# Nanobody replacements against a DUF7265 domain-containing protein

The target is a DUF7265 domain-containing protein, possibly one domain of it: MAYQIFSSDKKGIGEIIELPISPEYAHCFAGVRYFDSNDAQIIPSAGSVNIMAKHLTNNNYDEVVNADLDATEAGAEAEWGGNVTAVKVTPSSLAGTDLATYQLVVVQNLS

The starting nanobody, numbered sequentially like the target, is: EVQLVESGGGVVQPGGSLRLSCAASGFTVSEYNTEWVRQAPGKGPEWVSSILFNFQGKLYADSVKGRFTISRDNSKNTLYLQMNSLRPEDTALYYCARGEVDGGYYSGDDIDYSSQGTLVTVSS

Co-folded model of the target and the binder:
Amino acid sequence: MAYQIFSSDKKGIGEIIELPISPEYAHCFAGVRYFDSNDAQIIPSAGSVNIMAKHLTNNNYDEVVNADLDATEAGAEAEWGGNVTAVKVTPSSLAGTDLATYQLVVVQNLS
Amino acid sequence: EVQLVESGGGVVQPGGSLRLSCAASGFTVSEYNTEWVRQAPGKGPEWVSSILFNFQGKLYADSVKGRFTISRDNSKNTLYLQMNSLRPEDTALYYCARGEVDGGYYSGDDIDYSSQGTLVTVSS
Repeated sequence: MAYQIFSSDKKGIGEIIELPISPEYAHCFAGVRYFDSNDAQIIPSAGSVNIMAKHLTNNNYDEVVNADLDATEAGAEAEWGGNVTAVKVTPSSLAGTDLATYQLVVVQNLS
Repeated sequence: EVQLVESGGGVVQPGGSLRLSCAASGFTVSEYNTEWVRQAPGKGPEWVSSILFNFQGKLYADSVKGRFTISRDNSKNTLYLQMNSLRPEDTALYYCARGEVDGGYYSGDDIDYSSQGTLVTVSS
């Protein structure tokens, strides 16, 4: 088997992440990593991100499964099926000691 | 210094179970992609299972899905593989590995550190 990880650039905690996705993957899941100013991975003290997927068939962003990820919940994940061409992550009220950036990680199962 | 040390291999009958352990030092397992890989005699490496970063999701090769369970204990910085319903075709050298890649495509073959391996033999 192979799986692929498709990671965004790190963005400031107030910035939206948009990430192009290849539509042929039948199942994907995603999580968010958060970092301090030294690029060390941390868990925020507050806030969330909302994850939406742009579907090939209607060109609109819609919520994915478990779209609202609590930033304080380590390892929270969202998921979606095929025919997705982009994912958009919108942060909300992210806070934490020295919290600086965040990154979307998408895992695509090829088999 | 990054090190991975595995244990728990042995000889077991078909239908049996084994639990492999992989103790990591020099890095925190919940900050990296970590996985189990196996290599049967005369064959190339075969990816078995992965846990990524601090995520809850677990990935399995089709050949082991439903029979093997990957897990970790962050307080011991240790990765585990519970192997149930073992079959003769599961006979291999099993090792744990740390994935290298952040960003772009990573296919589970991009390993920067690995353990030496522990032999699992499934034989009647």

All structures and binding changes here are computed predictions, not measurements.

## The CDR2 and CDR3 contact patches

The first candidate, p.Phe53Gly, is predicted to fall far short of the starting design. The binder's Phe53, in CDR2, rests against target strand residues Arg33 and Val105. Glycine has no side chain to cover that surface, a likely reason the candidate finds no reliable binding position.

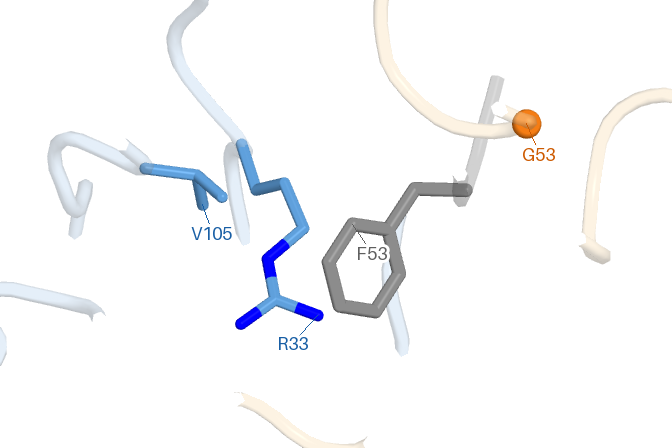
p.Phe53Gly, with the old side chain gray, the new residue orange, and target Arg33 and Val105 blue. Here and below, any dashes link polar atoms that lie close in one sampled model; the text goes by what most predictions agree on, which may be fewer bonds.

For p.Phe53Tyr + p.Asn54Thr, expect much looser binding than at the start. Tyrosine adds a hydroxyl to the ring lying on target Arg33 and Val105, while threonine replaces an asparagine that grazes target Gln41, Ala74 and Gly75. The new contacts are uncertain, and either replacement could be responsible.

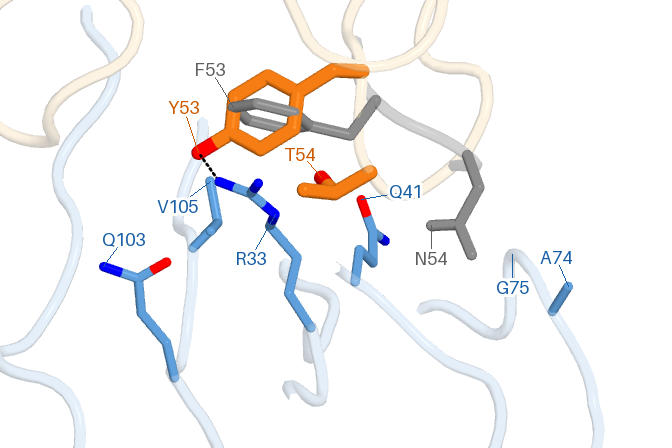
p.Phe53Tyr + p.Asn54Thr near target Arg33, Gln41, Gly75 and Val105.

The predicted call on p.Gly104Glu + p.Tyr106Leu is sharply reduced binding. In CDR3, Gly104 skims target Ile5, Phe6 and Ser7, while Tyr106 lies against target Tyr3 and Ile5 and pairs its backbone with that of Ile5. No dependable complex emerges afterward, perhaps because glutamate crowds the strand, the aromatic ring is missed, or both.

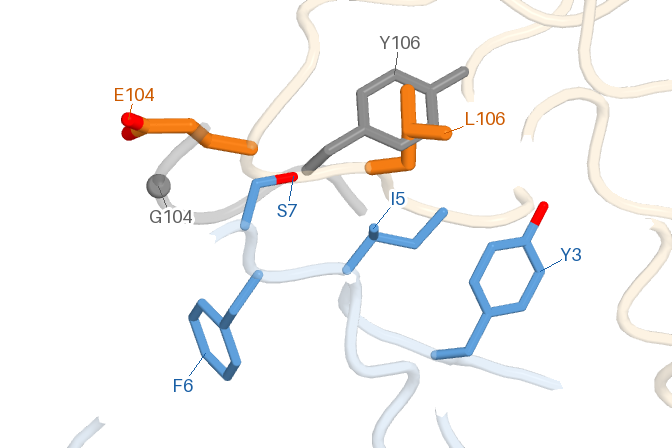
p.Gly104Glu + p.Tyr106Leu beside target Tyr3, Ile5, Phe6 and Ser7.

With p.Phe53Thr + p.Gln56Thr, the modelled binder may well hold on far less avidly. Threonine offers target Arg33 and Val105 much less surface than phenylalanine. The other replacement shortens Gln56, which contacts target Gly75 and hydrogen-bonds through its backbone to target Glu77. The resulting placement is unresolved, and the two effects cannot be separated.

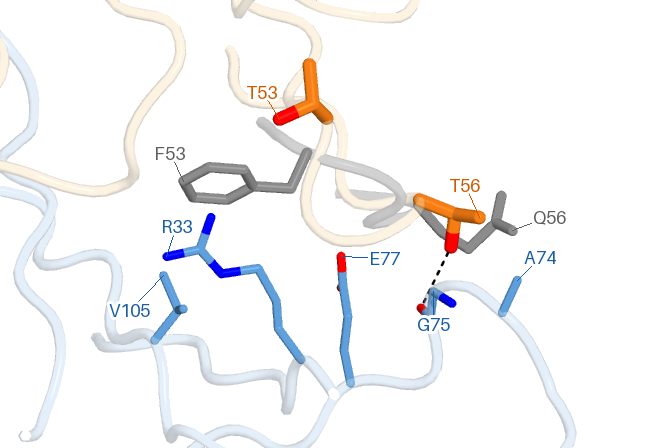
p.Phe53Thr + p.Gln56Thr with target Arg33, Gly75, Glu77 and Val105.

Once p.Gly104Asn is introduced, the computed interaction weakens greatly. Gly104 only brushes target Ile5, Phe6 and Ser7, yet replacing it alone leaves no trustworthy binding mode. The loop may need glycine's small size or backbone freedom to approach this strand.

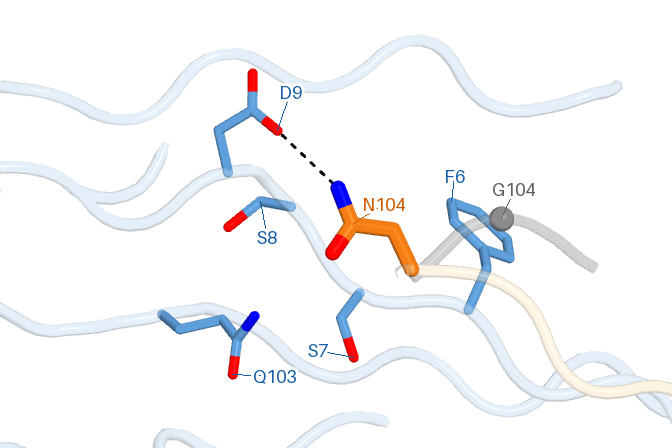
p.Gly104Asn near target Phe6, Ser7, Ser8 and Asp9.

The p.Gln56Arg candidate is predicted to outperform the starting design. Arginine keeps the contact with target Gly75 and the backbone hydrogen bond to Glu77. Its long, positive side chain also forms a salt bridge with target Glu73 and a hydrogen bond to the backbone of Ala74, which plausibly explains the gain. This becomes the current lead.

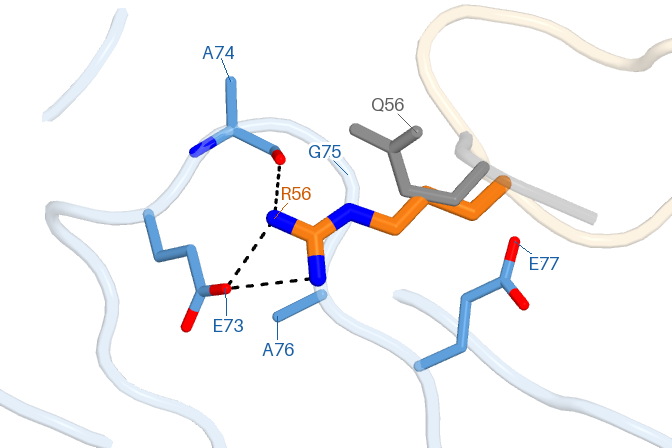
p.Gln56Arg beside the target loop from Glu73 to Glu77.

## Side chains over the target's strands

On the current lead, p.Phe53Gly is expected to bind far more loosely. The ring covering target Arg33 and Val105 is gone again, and so is any settled placement. The binder's new Arg56 apparently cannot compensate.

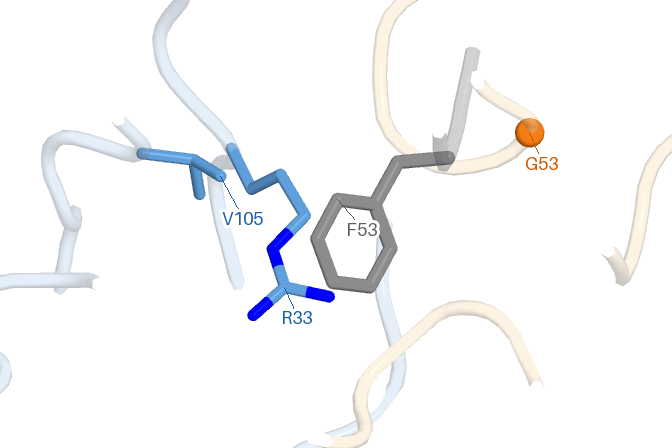
p.Phe53Gly opposite target Arg33 and Val105.

For p.Leu52Gln, the prediction is a steep drop in binding. The binder's Leu52 sits on a largely hydrophobic patch of target Tyr3, Ile5 and Val107. The candidate has no convincing docked arrangement, possibly because burying a polar amide there costs hydrogen bonds to water.

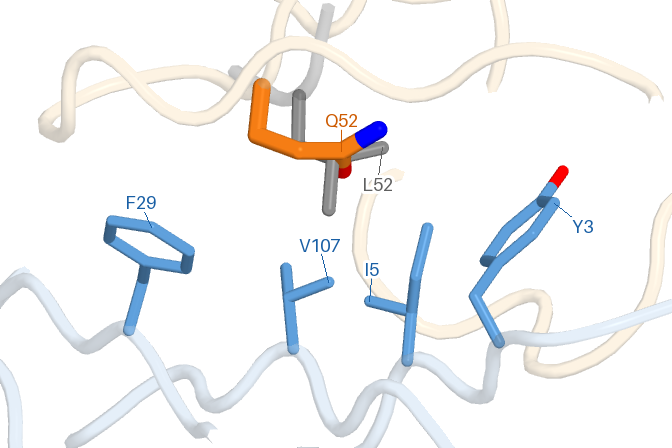
p.Leu52Gln among target Tyr3, Ile5, Phe29 and Val107.

With p.Leu59Ile, predicted binding may well be much weaker. Leu59, just past CDR2, meets target Tyr3, Phe29, Val107 and Asn109, but the isoleucine version cannot be placed with confidence. Both side chains are hydrophobic and similar in size, so branching closer to the backbone probably spoils the fit.

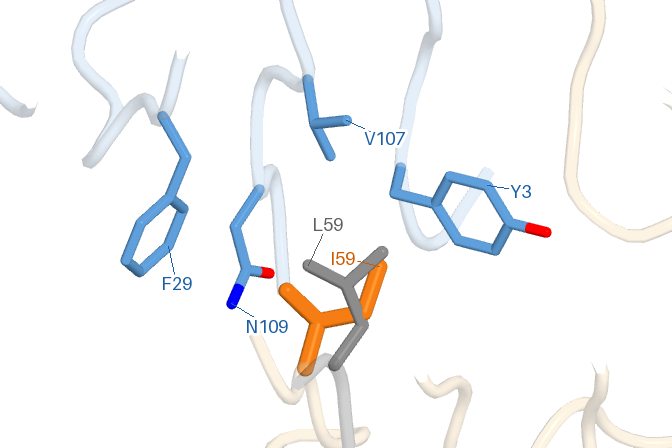
p.Leu59Ile with target Tyr3, Phe29, Val107 and Asn109.

Once p.Tyr105Trp goes in, the modelled interaction weakens severely. In the current lead, CDR3's Tyr105 leans on target Gln4. The larger indole may not fit there, though the candidate's structure is too uncertain to confirm it.

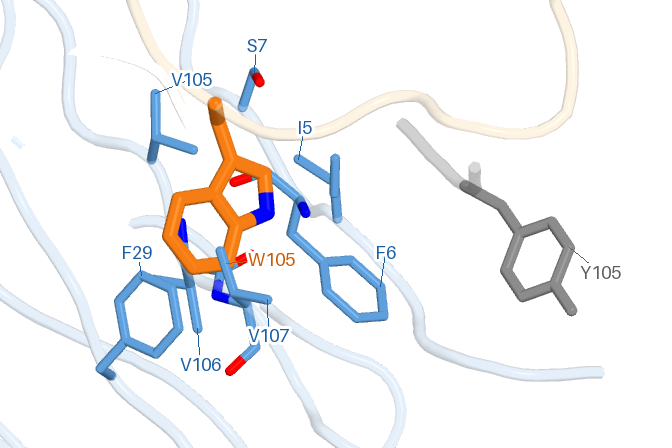
p.Tyr105Trp laid onto the earlier design's pose, with target Ile5, Phe6, Phe29 and Val107.

The p.Asn54Gln candidate is predicted to trail the current lead by a wide margin. The binder's Asn54 has only glancing contact with target Gln41, Ala74 and Gly75, yet one extra methylene leaves the complex ill-defined. Those contacts do not explain so large a loss.

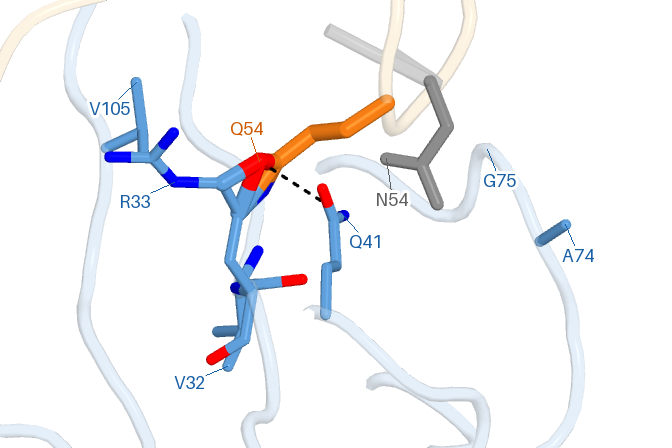
p.Asn54Gln near target Arg33, Gln41, Ala74 and Gly75.

For p.Leu52Ile, expect tighter binding than the current lead. Isoleucine touches the same target residues, Tyr3, Ile5 and Val107, while the binder's Phe55 loses contact with target Arg33 and Glu77. A better fit on the hydrophobic patch is possible, but the contacts alone do not account for the gain. Ile52 joins Arg56 in the current lead.

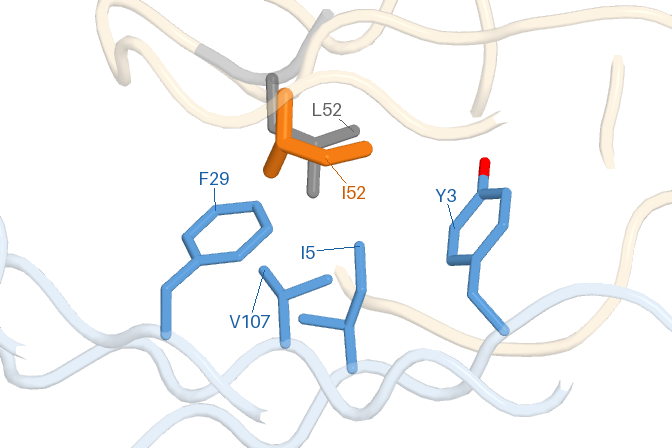
p.Leu52Ile against target Tyr3, Ile5, Phe29 and Val107.

## The CDR2 turn and the neighbouring target loop

The predicted call on p.Asn54Gly is greatly reduced binding. Of asparagine's faint contacts with target Gln41, Ala74 and Gly75, only the one with Gly75 remains. Since both lengthening and removing this side chain hurt, Asn54 may help shape the binder's turn.

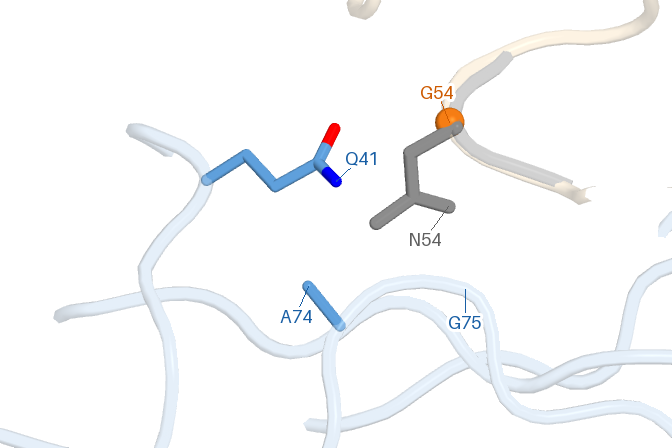
p.Asn54Gly beside target Gln41, Ala74 and Gly75.

With p.Arg56Val + p.Tyr105Phe, the modelled binder may well attach less avidly. Val56 touches target Glu77 and keeps the backbone hydrogen bond to it, but gives up the Glu73 salt bridge and Gly75 contact. Phe105 stays on target Gln4 and adds Phe6. The lost charge pair is a reasonable suspect, though this candidate does not isolate it.

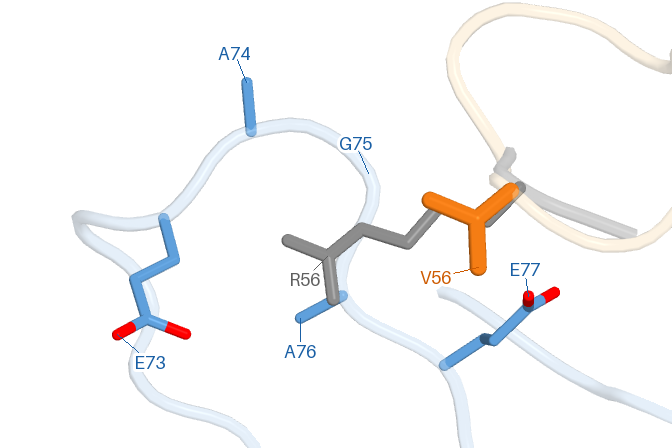
p.Arg56Val along target Glu73 through Glu77.

Once p.Arg56Ala is introduced alone, the predicted interaction weakens. The backbone hydrogen bond to target Glu77 survives, but alanine reaches neither Glu73 nor Gly75. That supports a contribution from the arginine side chain itself, which stays in the current lead.

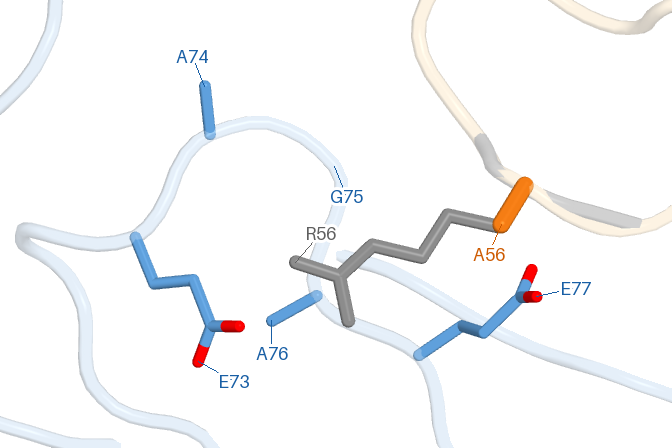
p.Arg56Ala facing target Glu73, Gly75 and Glu77.

The p.Phe53Gly + p.Gly108Ser candidate is computed to do far worse than the current lead. CDR3's Gly108 has no lasting target contact, whereas Phe53 covers target Arg33 and Val105. No clear binding mode remains, as in the earlier candidates that removed this ring alone.

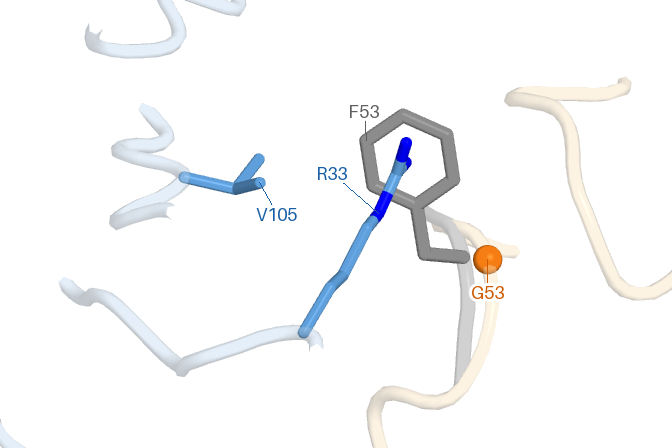
p.Phe53Gly with target Arg33 and Val105.

For p.Gly57Ile, expect binding on par with the current lead. Isoleucine keeps the backbone hydrogen bond to target Glu77 and adds packing against Phe29 and Glu77. The binder's Ser30 and Glu31 gain backbone hydrogen bonds to target Gln41 and Arg33, respectively, and its Phe55 trades target Phe29 for Arg33. The extra contacts bring no clear benefit, and Gly57 stays.

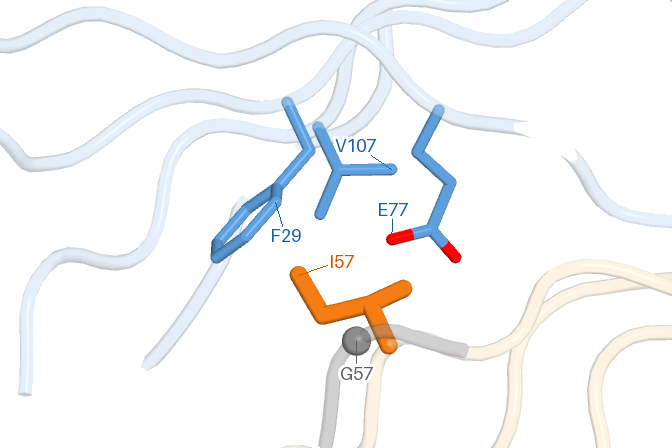
p.Gly57Ile near target Phe29, Glu77 and Val107.

## CDR3 along the target's N-terminal strand

The prediction for p.Asp102Leu is essentially unchanged binding. The binder's Asp102 grazes target Ser7 and Gln103, and leucine instead grazes Tyr3 and Ile5. Neither engages closely, which may be why swapping charge for hydrophobic bulk matters little. Asp102 is retained.

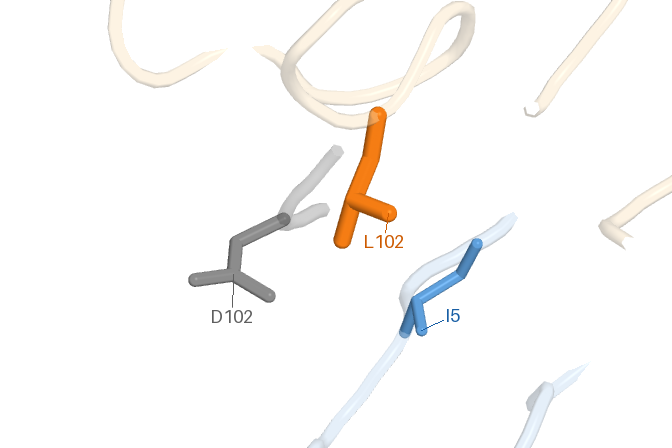
p.Asp102Leu near target Ile5, with the old binder laid onto the new pose.

With p.Val101Ile + p.Gly108Pro, the modelled binder may well hold the target more avidly. Its residue 101 shifts a light touch from target Arg33 to Ile5, and residue 108 still has no steady partner. Elsewhere, the binder's Asp102 gains a backbone hydrogen bond to target Ser7, while its Tyr106 gains contact with target Ala2 and backbone pairing with Tyr3. Proline's rigidity or isoleucine's bulk may settle CDR3 along the strand, but neither can be credited alone. Both are kept.

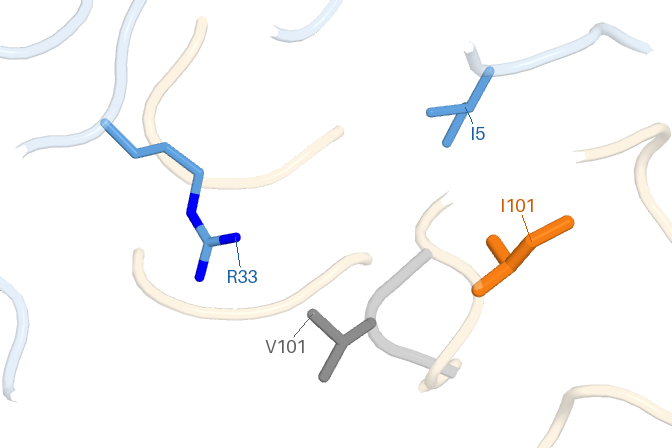
p.Val101Ile with target Ile5 and Arg33.

## The whole interface

The best design carries p.Leu52Ile + p.Gln56Arg + p.Val101Ile + p.Gly108Pro. Its interface is confidently modelled, and it is predicted to bind far better than the start.

Its sequence is: EVQLVESGGGVVQPGGSLRLSCAASGFTVSEYNTEWVRQAPGKGPEWVSSIIFNFRGKLYADSVKGRFTISRDNSKNTLYLQMNSLRPEDTALYYCARGEIDGGYYSPDDIDYSSQGTLVTVSS

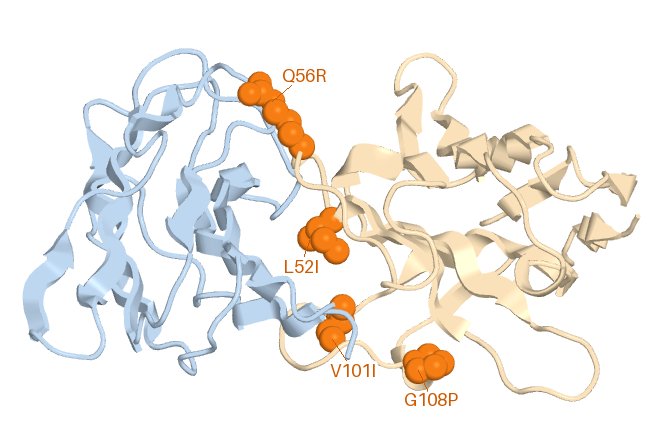
The final complex, with the target pale blue, the binder pale orange and side chains that differ from the start as orange spheres.

The predictions favor closely fitted hydrophobic side chains over the target's strands: binder Ile52 on Tyr3, Ile5 and Val107, binder Phe53 on Arg33 and Val105, and binder Leu59 on Tyr3, Val107 and Asn109. Shape appears to matter, since isoleucine is preferred at 52 and leucine at 59. The binder's Glu35, Trp47 and Ser50 also engage target Tyr3, and its Phe55 covers target Phe29, Gly31 and Val105, though no candidate tests these positions.

Beside that patch, they favor arginine at binder position 56 to pair with target Glu73, and asparagine at 54. In CDR3, they favor Ile101 and Pro108 together, in a loop whose Gly104 and Tyr106 pair with the backbones of target Ile5 and Tyr3, and whose Tyr105 hydrogen-bonds to target Gln4.

On the binder, the predictions argue against glutamine at 52, removing the ring at 53, resizing Asn54, shortening Arg56, adding a side chain at 104 or placing tryptophan at 105. Extra hydrophobic bulk at 57 or 102 is tolerated but brings no predicted gain.